Arginine is the signature residue of this site on a nitroreductase domain-containing protein. It recurs across the helices and loops of the surface, among lysines, aromatic rings and a few acidic groups. A minibinder of 92 residues faces this patch, mainly with its first and second helices.

Target sequence: MLQRRSIRAFLDDPVDRRTLEKICTAARRAPSGANLQPGKFHVLTGTNLDALKTQLTLAHTSGQEIDLEYSYFPEPMPAALKDRQRAAGYALYGAQGIERRDVKGRREQFAQNYLFFNAPVGVVVTIDRNMGKGCFMDMGMAVMTFLLAAEDAGLGATGIGAIANYGAVVHRELVLPEDEMIVCGIALGLPDIAAPINQFWTDRAELAEYSNFYGFNTLEEEEP

Starting binder: MKKIKVNKIDWESQGLEEIYELIFDVLDDMEWSLGDSEDIKAYDRLSDLYEKAKERIAKGEKKFDKEDLKEFKELVEDLAENRESMKDFLIL

Predicted starting complex, target first:
Amino acid sequence: MLQRRSIRAFLDDPVDRRTLEKICTAARRAPSGANLQPGKFHVLTGTNLDALKTQLTLAHTSGQEIDLEYSYFPEPMPAALKDRQRAAGYALYGAQGIERRDVKGRREQFAQNYLFFNAPVGVVVTIDRNMGKGCFMDMGMAVMTFLLAAEDAGLGATGIGAIANYGAVVHRELVLPEDEMIVCGIALGLPDIAAPINQFWTDRAELAEYSNFYGFNTLEEEEP
Amino acid sequence: MKKIKVNKIDWESQGLEEIYELIFDVLDDMEWSLGDSEDIKAYDRLSDLYEKAKERIAKGEKKFDKEDLKEFKELVEDLAENRESMKDFLIL
């Protein structure tokens, strides 16, 4: 787990269906409230994935109105979170030699989300529209379990939040039931370890920023 | 070369490099939270304005196009209606 990272460049090798079935089965083992097991994985490859990528790219490049499935970013964006996001973005661009002032290059890199980073497998993750925050959190645990199972199978993967920007496109291409909401995408395949986009790490907050401990004593508190 | 407010830019008195830097600062602010189609449209148009300013600088020009400056101002003002951080570029 400590060595797992998002993989955004893949070898062309296909992933066989049996392997994908095992990964999805393992992901269903994630805990959920009341064992509700919310959400679905829609696994695409070949011409079906190519069609989805084409339509997402067309929606993005033509300026099609975003059909947000849910609100991801807080408004206003807190400065500390914005700083984390900027740092991660510049680390990604720096690893690839995309200069700070190369606005066109940065836009082209963002568009790779709609191509599933050219992975041989794309996954669309959905949840019932009527489910609340608890089930959404449960789906997040299932997605993380999916990513770990993929790594255990020797594959690389990354989550793709941008897919939710064009929910109507995804719905049409997959003929999804009206009651399903797009949560995210996953790109999946054999990792191209040598690719520069896979050659960086992002920082994490210090322990004290996100963890509080109660009921612990120190040796100094025991002095008479 | 600091943070002149976008709605205070006067075409006669502002230099092309100052406008180029302000457009970049706006794009950099937006890139990390594009949330809807209006944001994406505005980002795309701002990117075009940025490239125009870059081209004029490369040609040695000292002024941005007057109509393009007007568009830049309007884009930032419109974005500030729904984006709190964009208000930092304006005198309100």

Every structure and every effect on binding described here comes from computation, and none has been measured.

Does Asp29Glu make this binder stickier to the target? Yes, it is predicted to be far stickier. In the binder's first helix, the aspartate forms a salt bridge with target Lys82, while the glutamate pairs with both Lys82 and Arg86. The extra methylene probably places the charge better between them. Nearby, binder Asp28 switches from target Arg86 to Arg100, and binder Ser33 leaves target Phe73 to hydrogen-bond with Lys82. This candidate becomes the best design so far.

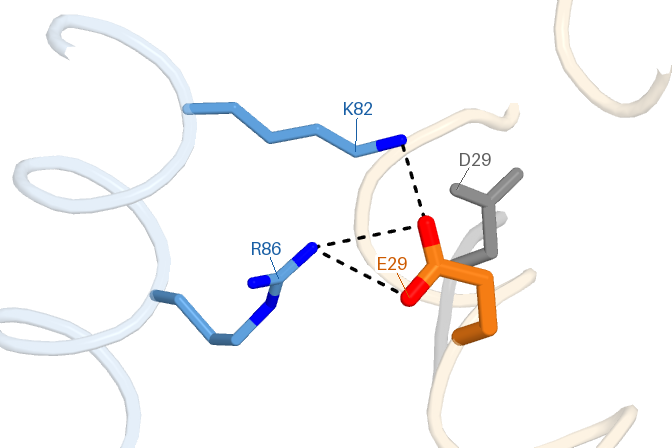
Asp29Glu beside target Lys82 and Arg86, with the old side chain in gray, the new one in orange and target residues in blue. The close-ups each come from a single predicted structure, whose polar contacts are dashed; only those that persist from model to model count as bonds in the text.

What is the expected affinity change for Asp28Trp? A large decrease. Binder Asp28, also in the first helix, hydrogen-bonds to target Tyr90 and forms salt bridges with Arg100 and Arg106. Tryptophan rests against Tyr90 and Arg100 but makes none of those polar links, which suggests that bulk cannot stand in for charge here. The aspartate stays.

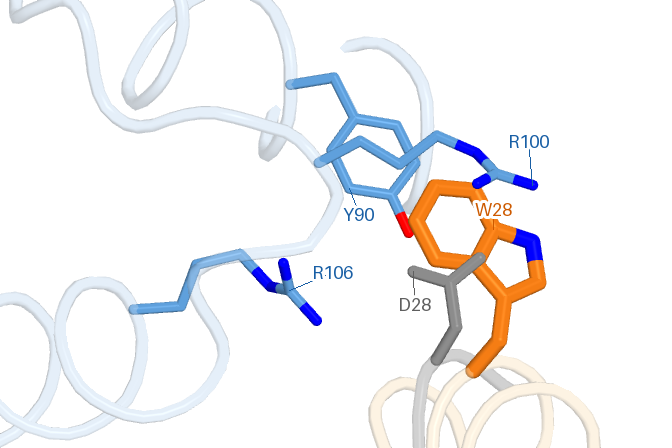
Asp28Trp with target Tyr90, Arg100 and Arg106.

Does Trp32Asn/Ser37Tyr weaken binding? Yes, the predicted loss is large. Binder Trp32, at the end of the first helix, spreads over target Lys82, Gln85, Arg86, Gly89, Tyr90 and Tyr93, whereas asparagine reaches only Arg86. In the binder's second helix, Ser37 touches target Glu65 and hydrogen-bonds to the backbone of Ile66; tyrosine leans on Leu68 instead. Either loss could matter, and neither change is kept.

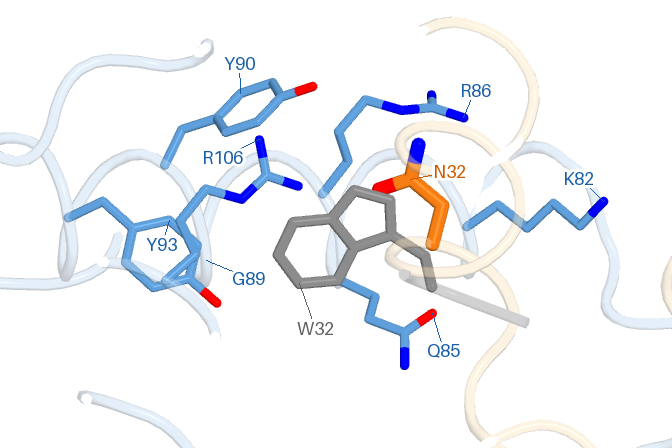
Trp32Asn against the target stretch from Lys82 to Tyr93.

Is the binder stickier with Gly35Tyr/Ile40Tyr? Yes, it is modelled as stickier. Gly35, in the loop between the binder's first and second helices, only grazes target Leu68, while a tyrosine there meets Phe73. In the second helix, Tyr40 keeps the isoleucine's contact with target Ile66 and adds Phe110. Both rings plausibly cover more nonpolar surface, though their shares of the gain cannot be separated. The pair joins the best design so far.

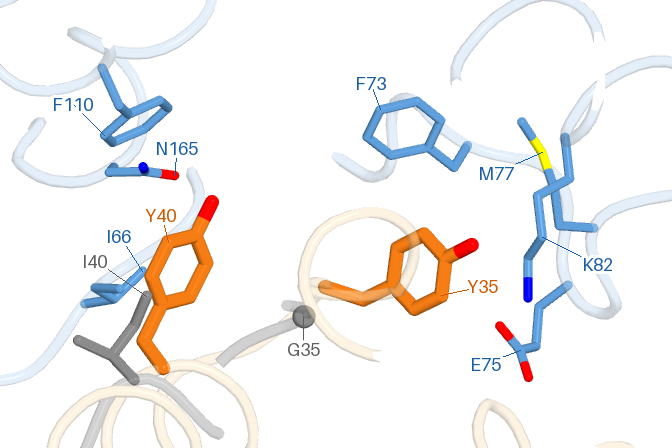
Gly35Tyr/Ile40Tyr among target residues including Ile66, Phe73 and Phe110.

What should Ser47Ala do to affinity? Nothing to speak of, by the prediction. Serine and alanine both lie against target Arg107 from the binder's second helix, so the hydroxyl seems to add little. The best design so far keeps its serine.

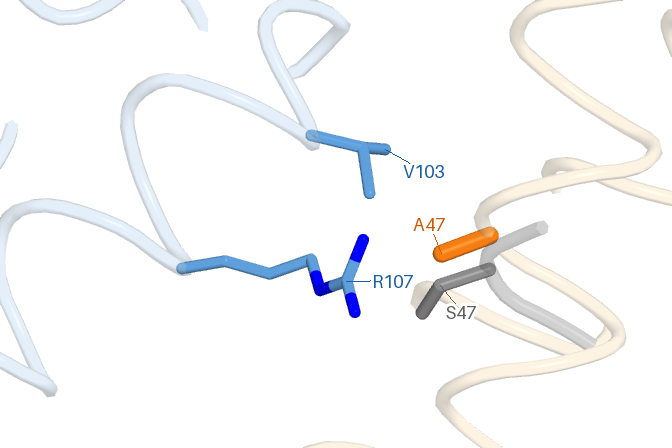
Ser47Ala near target Val103 and Arg107.

Does Glu21Trp/Trp32Phe weaken binding? Yes, computed binding falls sharply. In the binder's first helix, Glu21 gives up its salt bridge with target Arg101, and the new tryptophan simply lies against that arginine. Binder Phe32 touches the same target residues as the tryptophan it replaces, but it has no ring NH and loses the hydrogen bond to target Tyr90. The cost may come from either position or both, and the candidate is set aside.

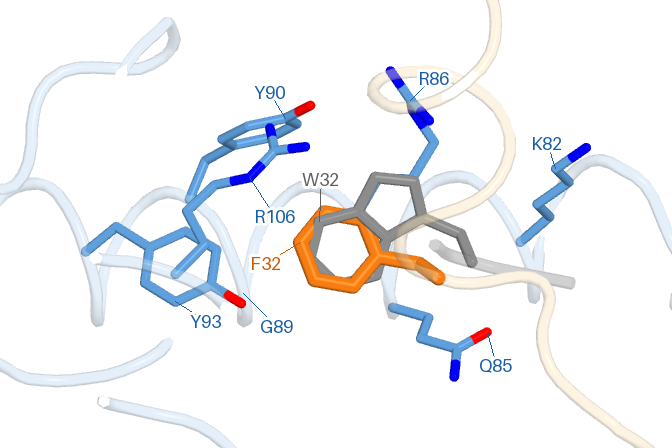
Trp32Phe facing target Gln85, Arg86, Gly89, Tyr90 and Tyr93.

Does Trp32Lys make the binder stickier? No, it is predicted to be far less sticky. The tryptophan's broad contact and its hydrogen bond to target Tyr90 give way to a thin chain along target Lys82 and Arg86, with a positive charge close to that of the arginine. Binder Glu31 also loses hold of target Tyr93. This change isolates position 32, and a likely reading is that target Gly89, having no side chain, leaves room that a wide, flat ring fills well. The tryptophan remains.

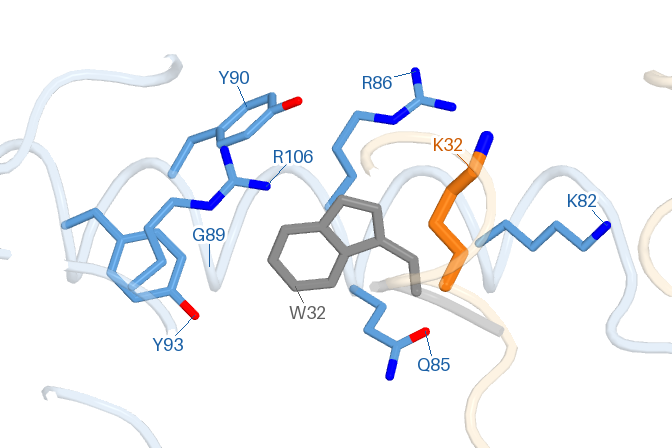
Trp32Lys with target residues including Lys82, Arg86, Gly89 and Tyr90.

What is the expected affinity change for Leu27Val? An increase. Both side chains touch target Val103 from the binder's first helix, so the local contact does not explain the gain. Farther away, binder Tyr40 gains a hydrogen bond to target Asn165, and binder Ser85 gains a backbone hydrogen bond with target Lys82. Perhaps the smaller residue lets the binder settle a little differently. Valine is carried forward in the best design so far.

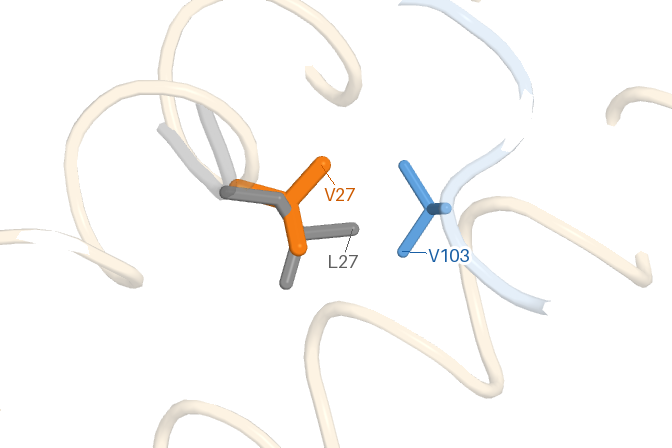
Leu27Val next to target Val103.

Does Glu29Asp/Glu31Phe weaken binding? Yes, severely in the model. Binder Glu31, in the first helix, hydrogen-bonds to target Tyr93 and forms a salt bridge with Arg106; phenylalanine touches both but can make neither bond. The link from binder Tyr40 to target Asn165 also goes. Binder Asp29 keeps the bridges to target Lys82 and Arg86 this time, yet aspartate fared much worse than glutamate there earlier, so the phenylalanine cannot take all the blame. Both glutamates stay.

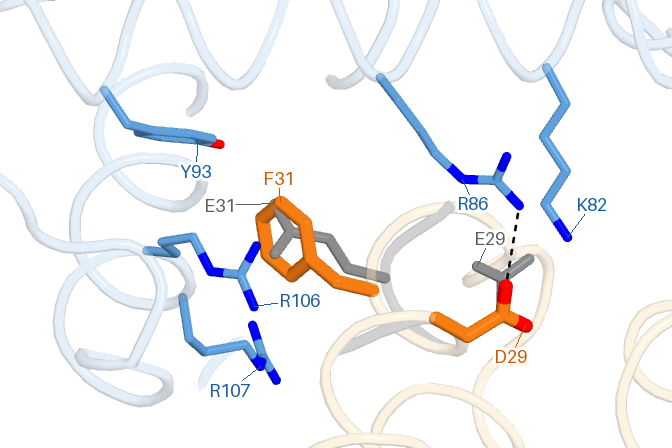
Glu29Asp/Glu31Phe with target Lys82, Arg86, Tyr93, Arg106 and Arg107.

Is the binder any stickier with Glu21Asp? No, it is computed to be about equally sticky. The shorter acid still forms the salt bridge with target Arg101, which sits in a loop and may adjust to either length. The best design so far retains Glu21.

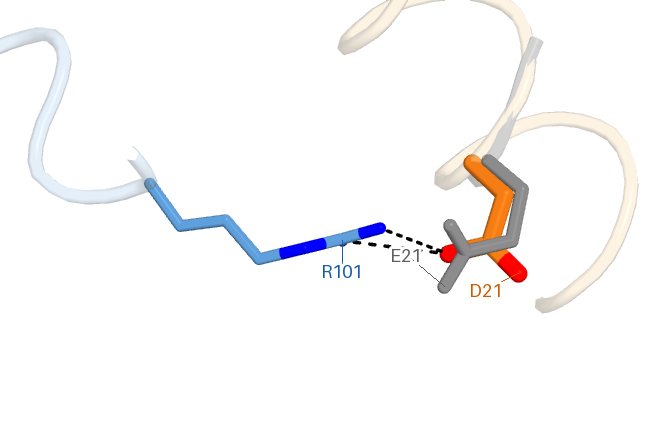
Glu21Asp opposite target Arg101.

How is affinity expected to move with Phe24Tyr/Asp28Leu? It decreases. At position 24 of the binder's first helix, either ring lies along target Arg100 and Arg101. Binder Leu28 still touches Arg100, but it loses the aspartate's salt bridges to target Arg100 and Arg106 and its hydrogen bond to Tyr90. Together with Asp28Trp, this points toward the missing carboxylate, although the new hydroxyl at position 24 is not tested alone. Neither change is adopted.

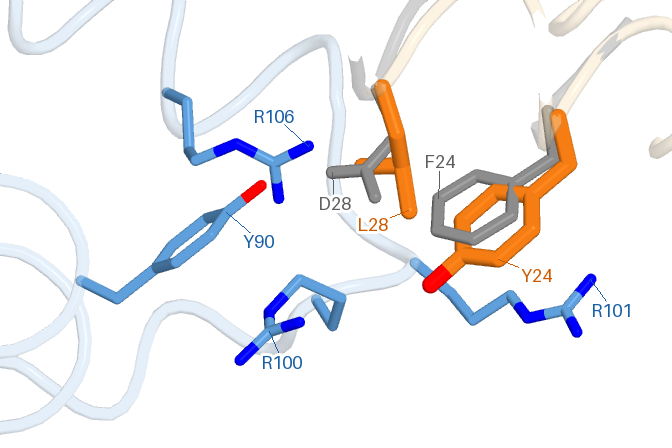
Phe24Tyr/Asp28Leu beside target Tyr90, Arg100, Arg101 and Arg106.

Does Ser47Ala weaken binding now that the binder carries Val27? No, predicted binding looks unaffected. Alanine again preserves the contact with target Arg107, and the rest of the interface holds steady. Serine stays in place.

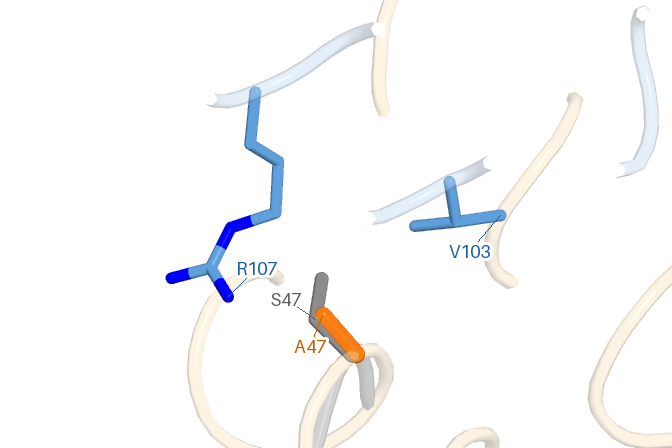
Ser47Ala alongside target Val103 and Arg107.

Does Trp32Phe/Tyr40Ile make the binder stickier? No, it is modelled as less sticky. Binder Phe32 loses the hydrogen bond to target Tyr90 and, in this candidate, no longer reaches Gly89 or Tyr93. Binder Ile40 holds on to target Ile66 but gives up Phe110 and the hydrogen bond to Asn165. Binder Tyr35 also shifts off target Phe73. Each change removes both surface and a polar group, so both may contribute, and the best design so far stands.

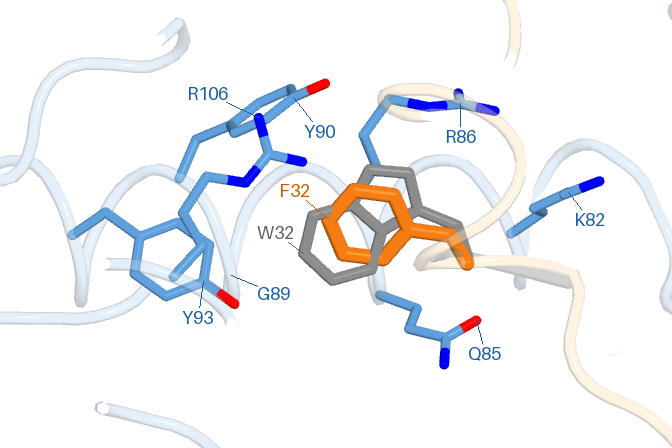
Trp32Phe amid target residues including Gly89, Tyr90 and Tyr93.

What is the expected affinity change for Glu29Ala/Lys41Tyr? A decrease. Alanine removes the salt bridges from binder position 29 to target Lys82 and Arg86. In the binder's second helix, tyrosine removes the bridge from Lys41 to target Glu65. Neither newcomer finds a lasting contact, so the lost charge pairs are the probable cause, in unknown proportion. The candidate is dropped.

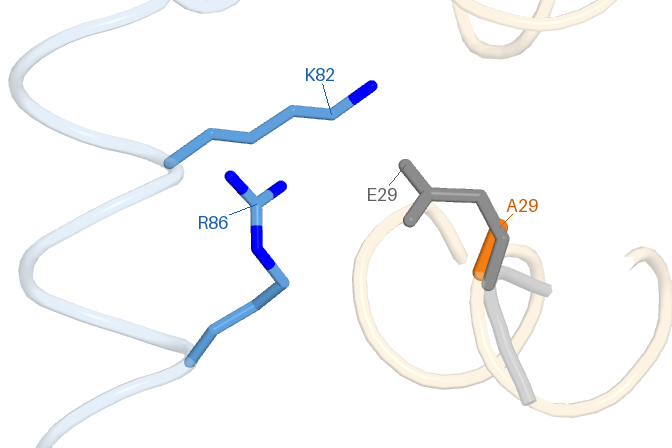
Glu29Ala near target Lys82 and Arg86.

Does Ser37His weaken binding? No, it looks unaffected in the prediction. Histidine keeps the serine's hydrogen bond to the backbone of target Ile66 and rests against Glu65 instead of bonding to it. Binder Lys41 loses its bridge to that same glutamate, which suggests that these polar links are either modest or offset by the ring's contact. Ser37 is retained.

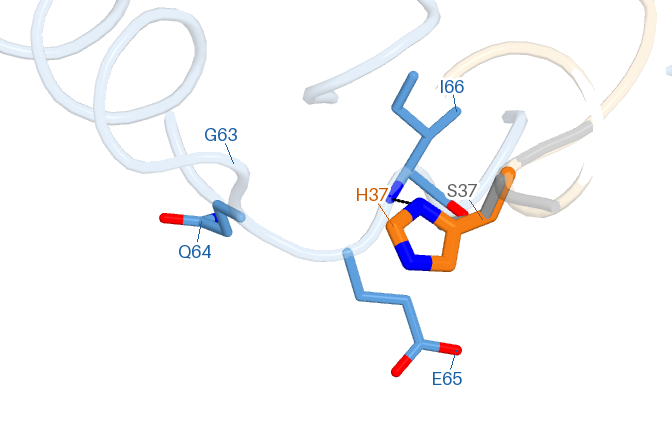
Ser37His along target Gly63, Gln64, Glu65 and Ile66.

Does Phe24Gly make the binder stickier? No, it is predicted to be far less sticky. The ring that covered target Arg100 and Arg101 is gone, leaving a backbone hydrogen bond with Arg101. Binder Asp28 loses its hydrogen bond to target Tyr90, and binder Tyr50 loses its own to the backbone of Arg101. New salt bridges from binder Asp25 and Asp28 to that arginine do not make up the difference. The ring probably helps position the target's arginines, and glycine may also loosen the binder's helix. Phenylalanine stays.

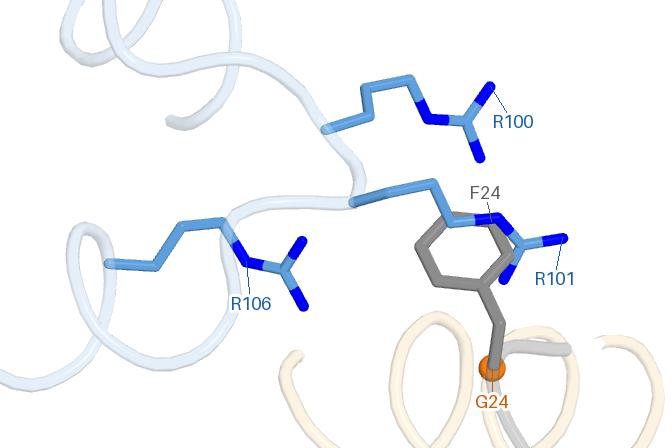
Phe24Gly with target Arg100, Arg101 and Arg106.

The best design overall carries Leu27Val/Asp29Glu/Gly35Tyr/Ile40Tyr. It is predicted to bind far better than the start, and its interface is modelled with confidence.

Final binder: MKKIKVNKIDWESQGLEEIYELIFDVVDEMEWSLYDSEDYKAYDRLSDLYEKAKERIAKGEKKFDKEDLKEFKELVEDLAENRESMKDFLIL

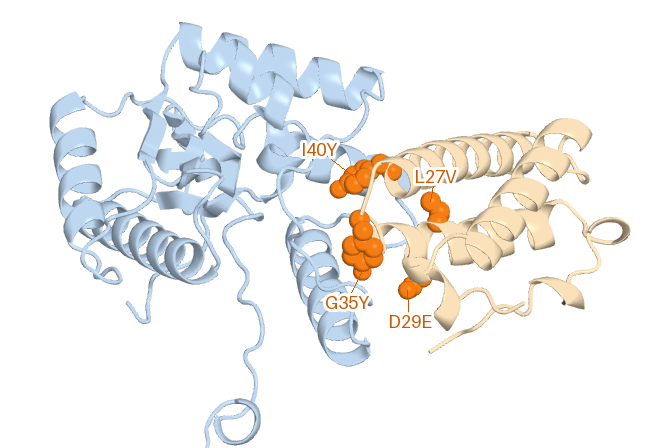
The whole final complex, with the target in pale blue, the binder in pale orange and the side chains that differ from the start as orange spheres.

What, then, does this target want from a binder? The predictions favor a first helix that presents acids to the target's basic side chains: aspartate at binder position 28 for target Arg100, Arg106 and Tyr90, and glutamate at 29 for Lys82 and Arg86. Glutamate at binder position 31 suits target Tyr93 and Arg106, though that evidence comes from a paired change, and either acid serves at 21. Among these charges, the predictions favor rings, with binder Trp32 over target Gly89 and Tyr90, and binder Phe24 against target Arg100 and Arg101.

Around that core, they prefer valine to leucine at binder position 27, and they favor tyrosines at 35 and 40, taken together, to reach target Phe73 and Phe110. The binder tolerates histidine at 37 and alanine at 47 without predicted gain. The changes to avoid, by these predictions, are trading the central acids for nonpolar side chains, stripping the ring from position 24, and replacing Trp32 with something smaller, particularly a positive side chain beside target Arg86.